Sequence edits to a minibinder for an EthD domain-containing protein

The target is an EthD domain-containing protein from Mycosphaerellaceae.

Target sequence: MSDSRPNKPPQGLYKLTIHAYCRKDISEEQFHNHWTNSHAPKVSSFLRKYGIVGYTQYHTPSWIRKEMAEKLHTLGSFATDNVSDFDGYVELWMPDLRCYEEARKDPYYASVITPDEEEFFDFSRSKITVGWEEVYIDPRKDGEVDASVYGNGS

Starting binder sequence: SSSSSSSSSSASRRRARAALEELAARAKNIFLKYYARSVANVLDEPDRESQLRKFLKTVDRFEEQFAANGPDGESSLRIIRRMREVIEEVLSS

Predicted structure:
């Protein structure tokens, strides 16, 4: 009998995502500006210290979501229910999920990062997912990524 | 006698650690779980008072956010409120 557990990441990297929602009492402009200009500098070098090898922010303001919903509706493929409502999400890459757990134990996280997060982030709505990323066309490089990079377990 | 006062403060911190670890185990929201652990981790640090006062501000924010979620936020609100009580007890000891 073959092992029914999920495949392991081909490069040994997990990707952890955190869905972000704008705090109810600030504007989307404040949310996105704070995230870029205040939060990113506070987190980037700190996370690298704990073996997190990738950190990106995905910004999905409502005007982009509205444009996508309108286009999809015109094509007849989707209703507005099919467009996600998060305001962005964080992507973190790490070789071991304990990297994130160890980062959370550092007093810097609770004393500096979390207070900055409360300036823009709605903790009550956020969700975390974990998986791995497979890249077949790399937007940061011109060219296709060969599927063999993820191993023969295809 | 006065010789037991320092052990009383240490006992308070031991009770707080146990309470926070129990809250972390119960929390369904992962940010609350991690936050309870963060609070527990500073209880024996020399600057714990300063850090715990910052944590109270964050606890206030959590309560505002989860209260806005209606009945779905109720179990999280109980965790948040208990966390505030634990922090305040340590700060008062």
């Amino acid at each position: 009998m073959s092992d029914s557990r999920p495949n392991k990441p081909p490069q040994g990297l997990y990707k952890l995502t955190i869905h972000a929602y704008c705090r109810k009492d600030i504007s989307e402009e404040q949310f996105h500006n704070h995230w870029t200009n205040s939060h990113a500098p506070k987190v980037s070098s700190f996370l690298r210290k704990y073996g997190i090898v990738g950190y990106t922010q995905y910004h999905t303001p409502s005007w982009i979501r509205k444009e996508m919903a309108e286009k999809l509706h015109t094509l007849g493929s989707f209703a507005t229910d099919n467009v996600s409502d998060f305001d962005g999400y964080v992507e973190l890459w790490m070789p071991d999920l304990r990297c994130y757990e160890e980062a959370r134990k550092d007093p810097y996280y609770a004393s500096v990062i979390t207070p900055d997060e409360e300036e823009f982030f709605d903790f009550s709505r956020s969700k975390i997912t974990v998986g791995w990323e497979e890249v077949y066309i790399d937007p940061r490089k011109d060219g296709e990524v060969d599927a063999s990079v993820y191993g023969n377990g295809s | 006698s006065s010789s037991s006062s320092s052990s009383s403060s240490s006992a308070s911190r031991r009770r707080a650690r146990a309470a926070l670890e129990e809250l972390a185990a119960r929390a369904k929201n992962i940010f609350l779980k991690y936050y309870a652990r963060s609070v527990a981790n500073v209880l024996d640090e020399p600057d714990r008072e300063s850090q715990l006062r910052k944590f109270l501000k964050t606890v206030d924010r959590f309560e505002e956010q989860f209260a806005a979620n209606g009945p779905d936020g109720e179990s999280s609100l109980r965790i948040i409120r208990r966390m505030r009580e634990v922090i305040e007890e340590v700060l008062s000891s």

All structures and outcomes here are computed predictions, judged at the binding interface rather than measured.

Step 1. Carrying Phe31Val + Arg61Tyr, the binder is probably weaker than the starting design, which remains the current lead. Binder Phe31 originally rests against target Ile18, Phe121, Phe123, Ser126 and Ile128, while binder Arg61 lies between like-charged target Arg23 and acidic Glu118. The variant cannot be placed reliably on the target, so its contacts are unknown and neither edit can be singled out.

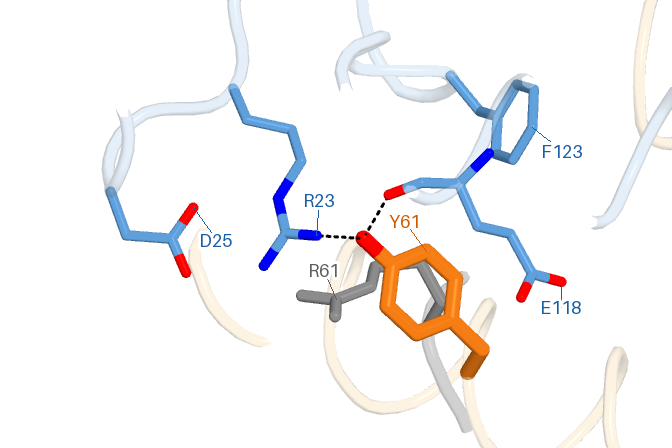
Arg61Tyr near target Arg23, Glu118 and Phe123, with the old side chain gray, the new one orange and target residues blue. Here and below, any dashes link polar atoms that lie close in one sampled model; the text follows the consensus of the predictions, so the two can differ.

Step 2. Introducing Tyr34Phe + Arg37Leu + Asn41Arg improves predicted binding, and this variant becomes the current lead. All three edits lie in the binder's second helix. Phe34 keeps target Glu101 and Arg104 but loses Tyr100, and Leu37 gives up a salt bridge to target Glu101, only grazing Lys105. Arg41 reaches target Pro107, and binder Tyr35 gains target Ala110. Added nonpolar contact may outweigh the lost charge pair, though the individual contributions are unresolved.

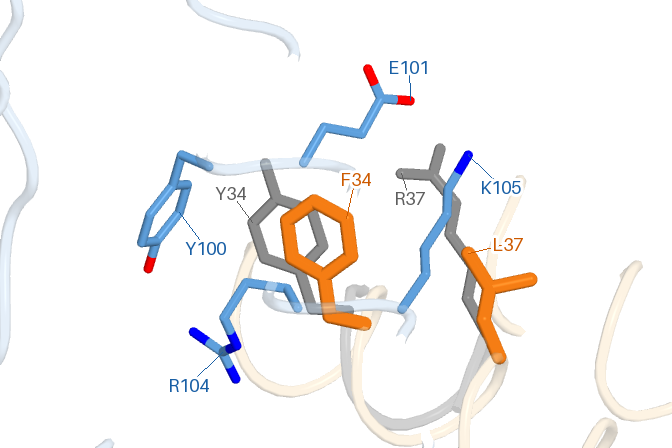
Tyr34Phe + Arg37Leu with target Tyr100, Glu101, Arg104 and Lys105.

Step 3. If Asn29Gly + Phe34Leu goes ahead, the current lead is expected to remain by far the better binder, so both edits are dropped. In the lead, binder Asn29 brushes target Phe123 from a loop, and binder Phe34 lies against target Glu101 and Arg104. The variant yields no dependable model of the complex. A looser loop or the loss of a broad aromatic surface could be responsible.

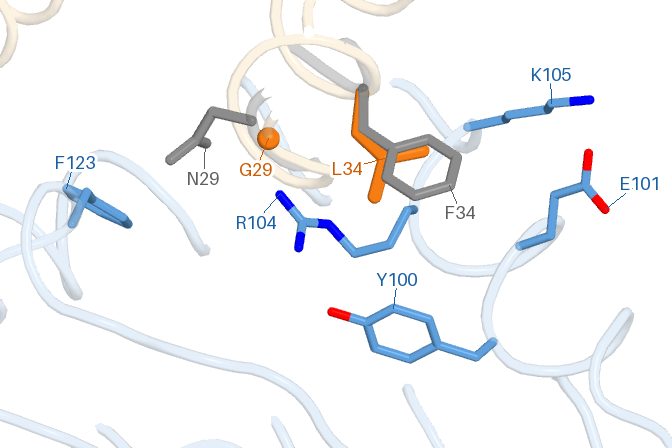
Asn29Gly + Phe34Leu, overlaid on the earlier design's pose, with target Tyr100, Glu101, Arg104 and Phe123.

Step 4. With Phe31Asn, predicted binding improves, and the edit is kept. The binder's ring had touched target Phe123, Ser126 and Ile128. Asn31 still touches Phe123 and adds hydrogen bonds to its backbone and to target Ser126. Binder Asn29 also bonds to that backbone, and binder Val42 meets target Pro107. Although the site looks hydrophobic, it offers polar partners, which a small amide appears to use to advantage.

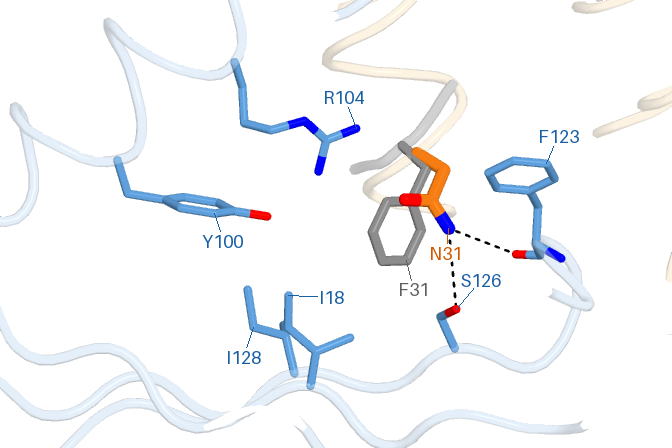
Phe31Asn among target Arg104, Phe123, Ser126 and Ile128.

Step 5. Against the target, Lys54Asn + Phe55Ile is predicted to bind better than the current lead, and replaces it. Both positions are in the binder's third helix, where residue 54 makes no lasting target contact before or after. Ile55 keeps target Ala110 but releases Ser111. Binder Tyr35 gains a hydrogen bond to the target Ala110 backbone and binder Glu45 reaches target Pro107, while binder Ser38 trades its bond to the target Arg104 backbone for contact with Lys105. The smaller residue at 55 may let the helices settle differently, but it is not tested alone.

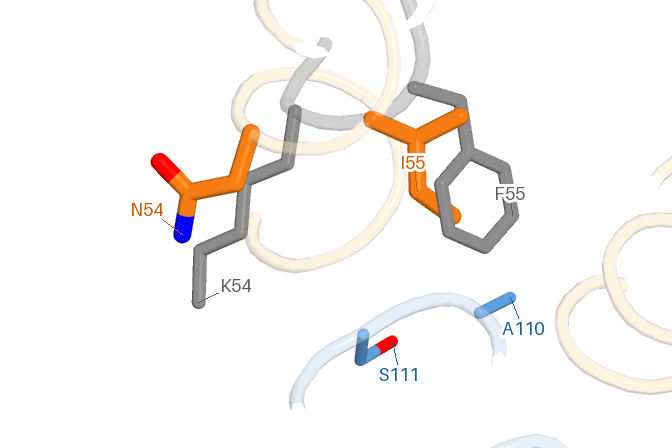
Lys54Asn + Phe55Ile beside target Ala110 and Ser111.

Step 6. Carrying Ser38Phe + Glu45Ile, the binder is probably much weaker than the current lead, which stands. Binder Ser38 fits against target Lys105 and Ala110, whereas the new ring meets Pro107, Ala110 and Ser111, and binder Ile45 loses target Pro107. Further away, binder Asn31 loses its bonds to target Phe123 and Ser126 and bonds to Arg104 instead. Bulk at 38 plausibly shifts the whole helix, so new local contacts come at a cost elsewhere.

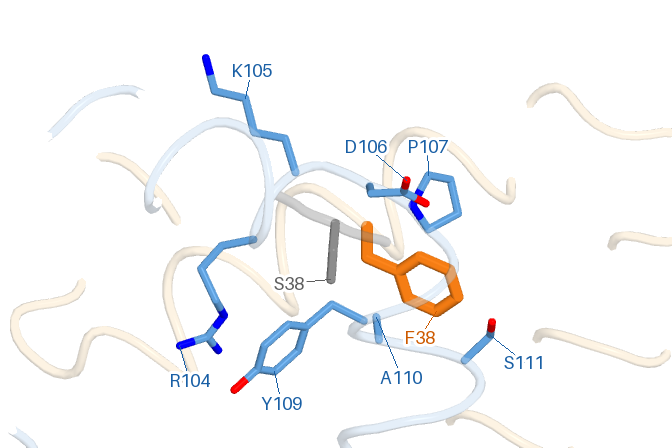
Ser38Phe with target Lys105, Pro107, Ala110 and Ser111.

Step 7. Introducing Val42Arg brings a large decline in predicted binding, and the edit is discarded. Arginine touches target Pro107 as valine does, but binder Tyr35 loses its bond to the target Ala110 backbone, binder Ser38 leaves Ala110, and binder Gln51 leaves target Ser111. The long, charged side chain seems to wedge this part of the interface apart.

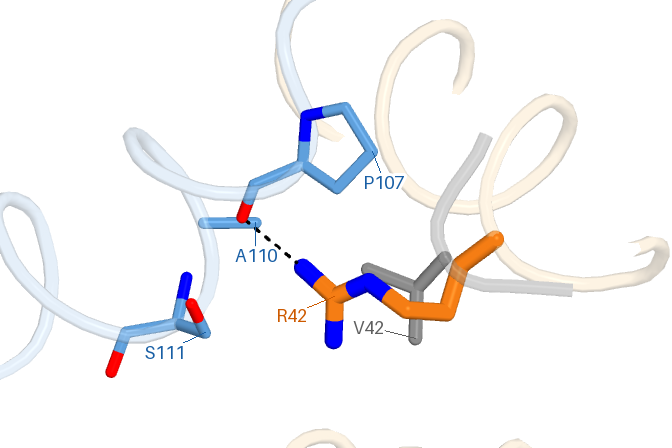
Val42Arg near target Pro107, Ala110 and Ser111.

Step 8. If Glu74Ala goes ahead, the variant is expected to roughly match the current lead, which is retained. Neither side chain at this position in the binder's fourth helix holds a contact with the target, which probably explains the indifference.

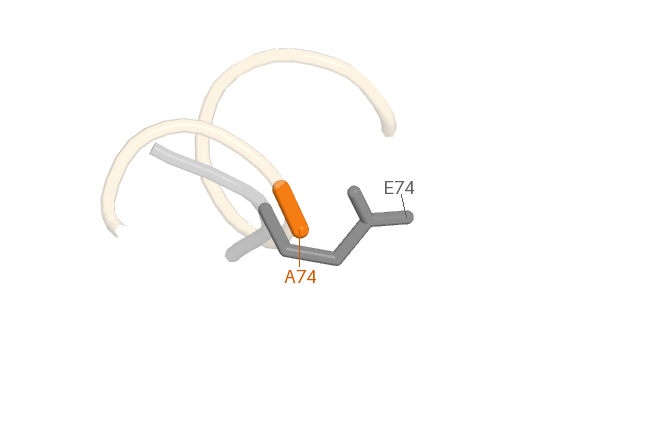
Glu74Ala, with no target residue close enough to draw.

Step 9. With Ser12Glu, predicted binding holds about steady, and the edit is not adopted. The position lies in the binder's first helix, off the interface, and the added charge finds no target partner.

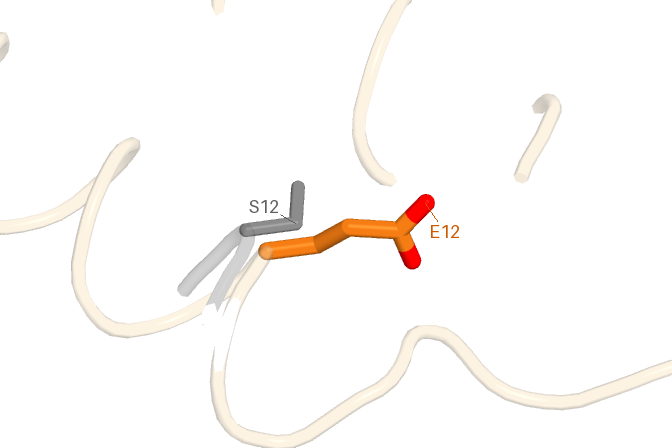
Ser12Glu, with no target residue within drawing range.

Step 10. The Tyr35Phe + Glu74Ala variant is modelled as a better binder than the current lead, and both edits carry forward. Glu74Ala alone made little difference, so the gain probably belongs to Tyr35Phe. The binder's ring stays against target Ala110 and Thr114 but loses its hydrogen bond to the Ala110 backbone, and binder Thr58 eases away from target Glu118. These losses do not explain the gain. One possibility is that burying the hydroxyl costs more than its bond returns.

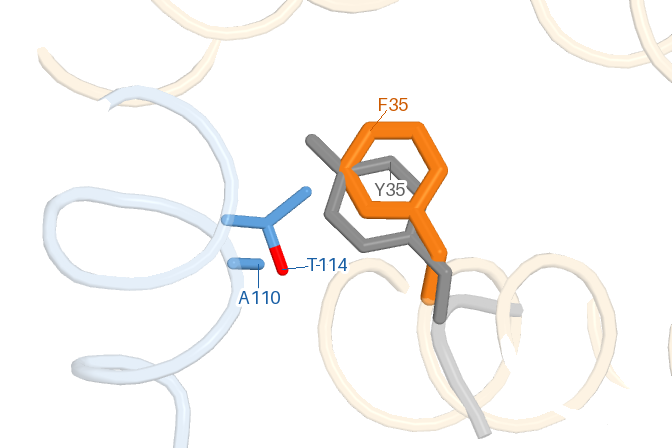
Tyr35Phe against target Ala110 and Thr114.

Step 11. Carrying Asn69Leu, the binder probably binds about as well as the current lead, which stays. A hydrogen bond from this third-helix position to target Ser124 becomes a nonpolar contact. Binder Asn31 and Gln65 lose bonds to the backbones of target Phe123 and Phe121, respectively, and binder Phe66 leaves Ser124. The contacts do not show why these losses cost so little.

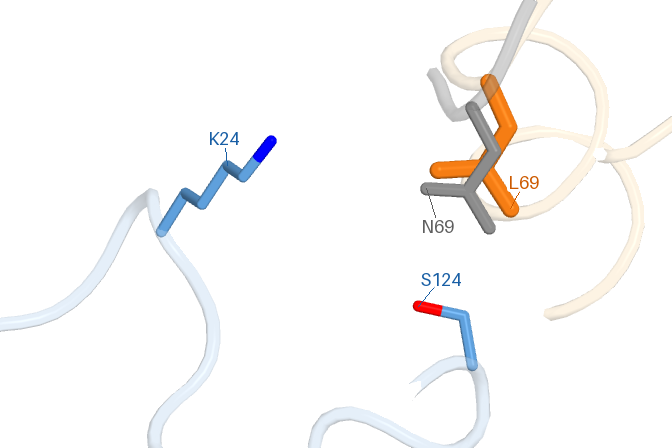
Asn69Leu near target Lys24 and Ser124.

Step 12. Introducing Arg41Gln + Asn69Leu lowers predicted binding, so neither edit is kept. Binder Leu69 again touches target Ser124, and its neutrality alone points to Arg41Gln as the cause. In the current lead, binder Arg41 forms a salt bridge with target Glu102 and lies along Lys105 and Pro107, whereas glutamine retains only Pro107. Arginine's charge pair and reach appear to outweigh any repulsion from target Lys105.

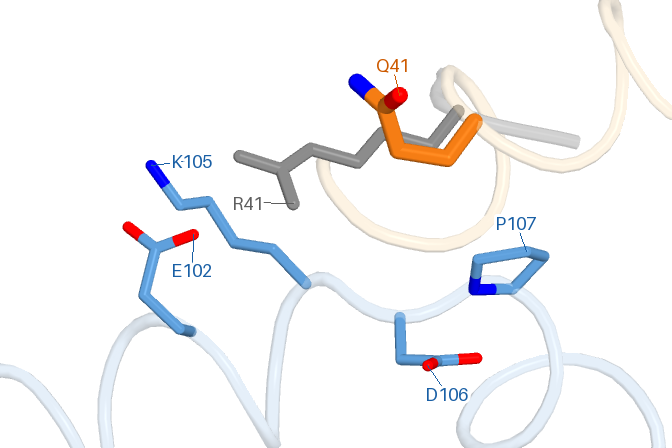
Arg41Gln with target Glu102, Lys105 and Pro107.

Step 13. If Asp44Phe + Ala68Glu + Ser92Ala goes ahead, predicted binding is about level with the current lead, and the edits are set aside. Binder positions 44 and 92 stay clear of the target, Glu68 only skims target Lys24, and binder Ile55 picks up target Ser111. Such peripheral changes seem too small to matter.

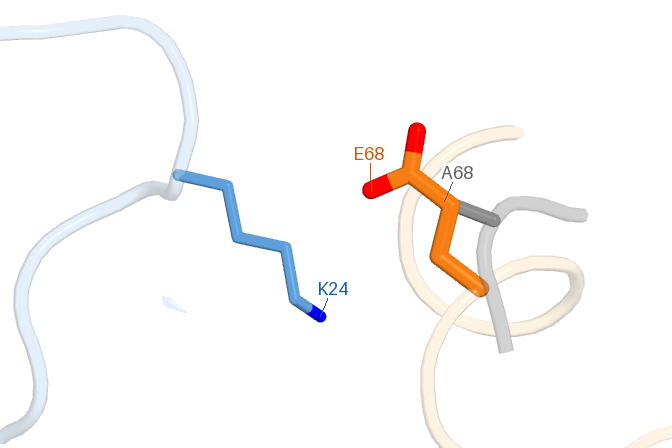
Ala68Glu near target Lys24.

Step 14. With Ser38Phe + Val42Gln, predicted binding worsens sharply, and the current lead stands. The edits enlarge neighboring binder residues that face target Lys105, Ala110 and Pro107, and no trustworthy placement emerges. Crowding would fit steps 6 and 7, although Ser38Phe is never tested alone.

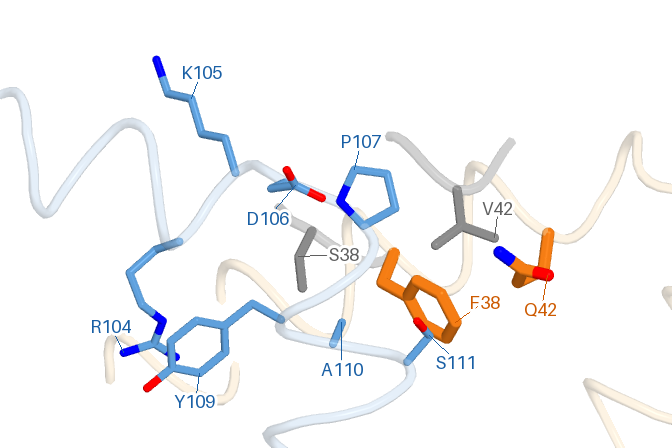
Ser38Phe + Val42Gln with target Lys105, Pro107, Ala110 and Ser111.

Step 15. The Arg61Ser + Phe62Asp variant is predicted to bind far worse than the current lead and is not kept. Binder Ser61 replaces a salt bridge to target Glu118 with a hydrogen bond. Binder Asp62 loses the ring's contacts with target Thr114 and Phe123 and brings negative charge close to Glu118. Binder Asn29, Asn31 and Gln65 each lose a bond to the target backbone. Lost hydrophobic contact and poorer charge pairing probably combine.

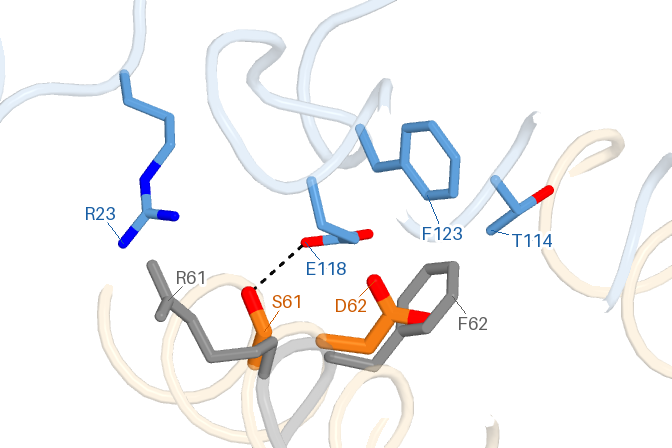
Arg61Ser + Phe62Asp with target Arg23, Thr114, Glu118 and Phe123.

Step 16. Carrying Asn31Phe + Thr58Tyr, the binder is probably far weaker, and the current lead is unchanged. Binder Phe31 touches target Ile18, Phe123, Ser126 and Ile128 but forfeits hydrogen bonds to Arg104, Ser126 and the Phe123 backbone. Binder Tyr58 presses on target Pro115 and Glu118, which threonine only grazes, and binder Arg61 gains a salt bridge to target Glu119. The decline fits the preference for asparagine seen in step 4, though Tyr58 may contribute.

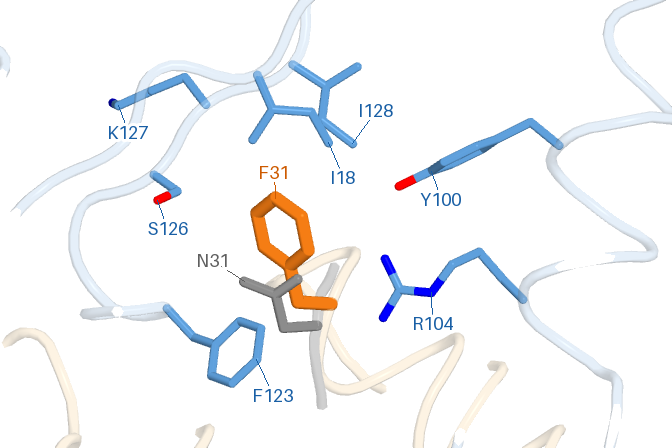
Asn31Phe among target Ile18, Arg104, Phe123, Ser126 and Ile128.

The best design overall comes from step 10 and carries Phe31Asn + Tyr34Phe + Tyr35Phe + Arg37Leu + Asn41Arg + Lys54Asn + Phe55Ile + Glu74Ala. It is predicted to bind far better than the starting design, with a confidently modelled interface.

Final binder sequence: SSSSSSSSSSASRRRARAALEELAARAKNINLKFFALSVARVLDEPDRESQLRNILKTVDRFEEQFAANGPDGASSLRIIRRMREVIEEVLSS

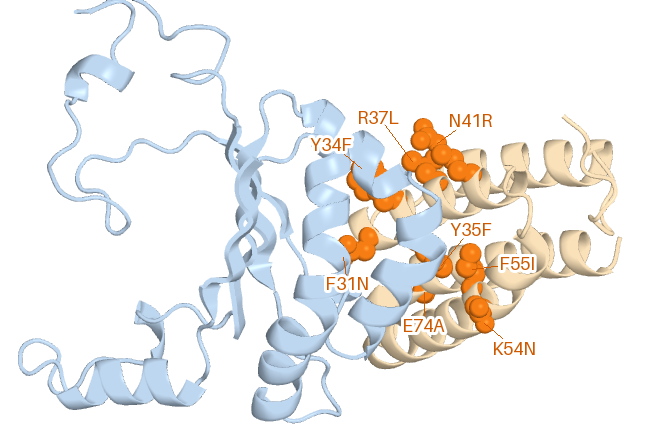
The whole final complex, with the target pale blue, the binder pale orange and side chains that differ from the start shown as orange spheres.

For this target, the predictions favor an interface built on the binder's second and third helices. At binder position 31 they favor a small amide that bonds to target Arg104, Ser126 and the Phe123 backbone, with binder Asn29 and Gln65 also engaging that backbone. They favor phenylalanine at binder position 35, against target Ala110 and Thr114, and arginine at 41, paired with target Glu102. Evidence from combined edits also supports aromatic rings at binder positions 34 and 62, leucine at 37, isoleucine at 55 and arginine at 61, facing target Glu118.

The predictions disfavor a long, charged residue at binder position 42 and, less directly, bulk at 38 or an acid at 62. The substitutions tried at binder positions 12, 44, 68, 69, 74 and 92 have little predicted effect.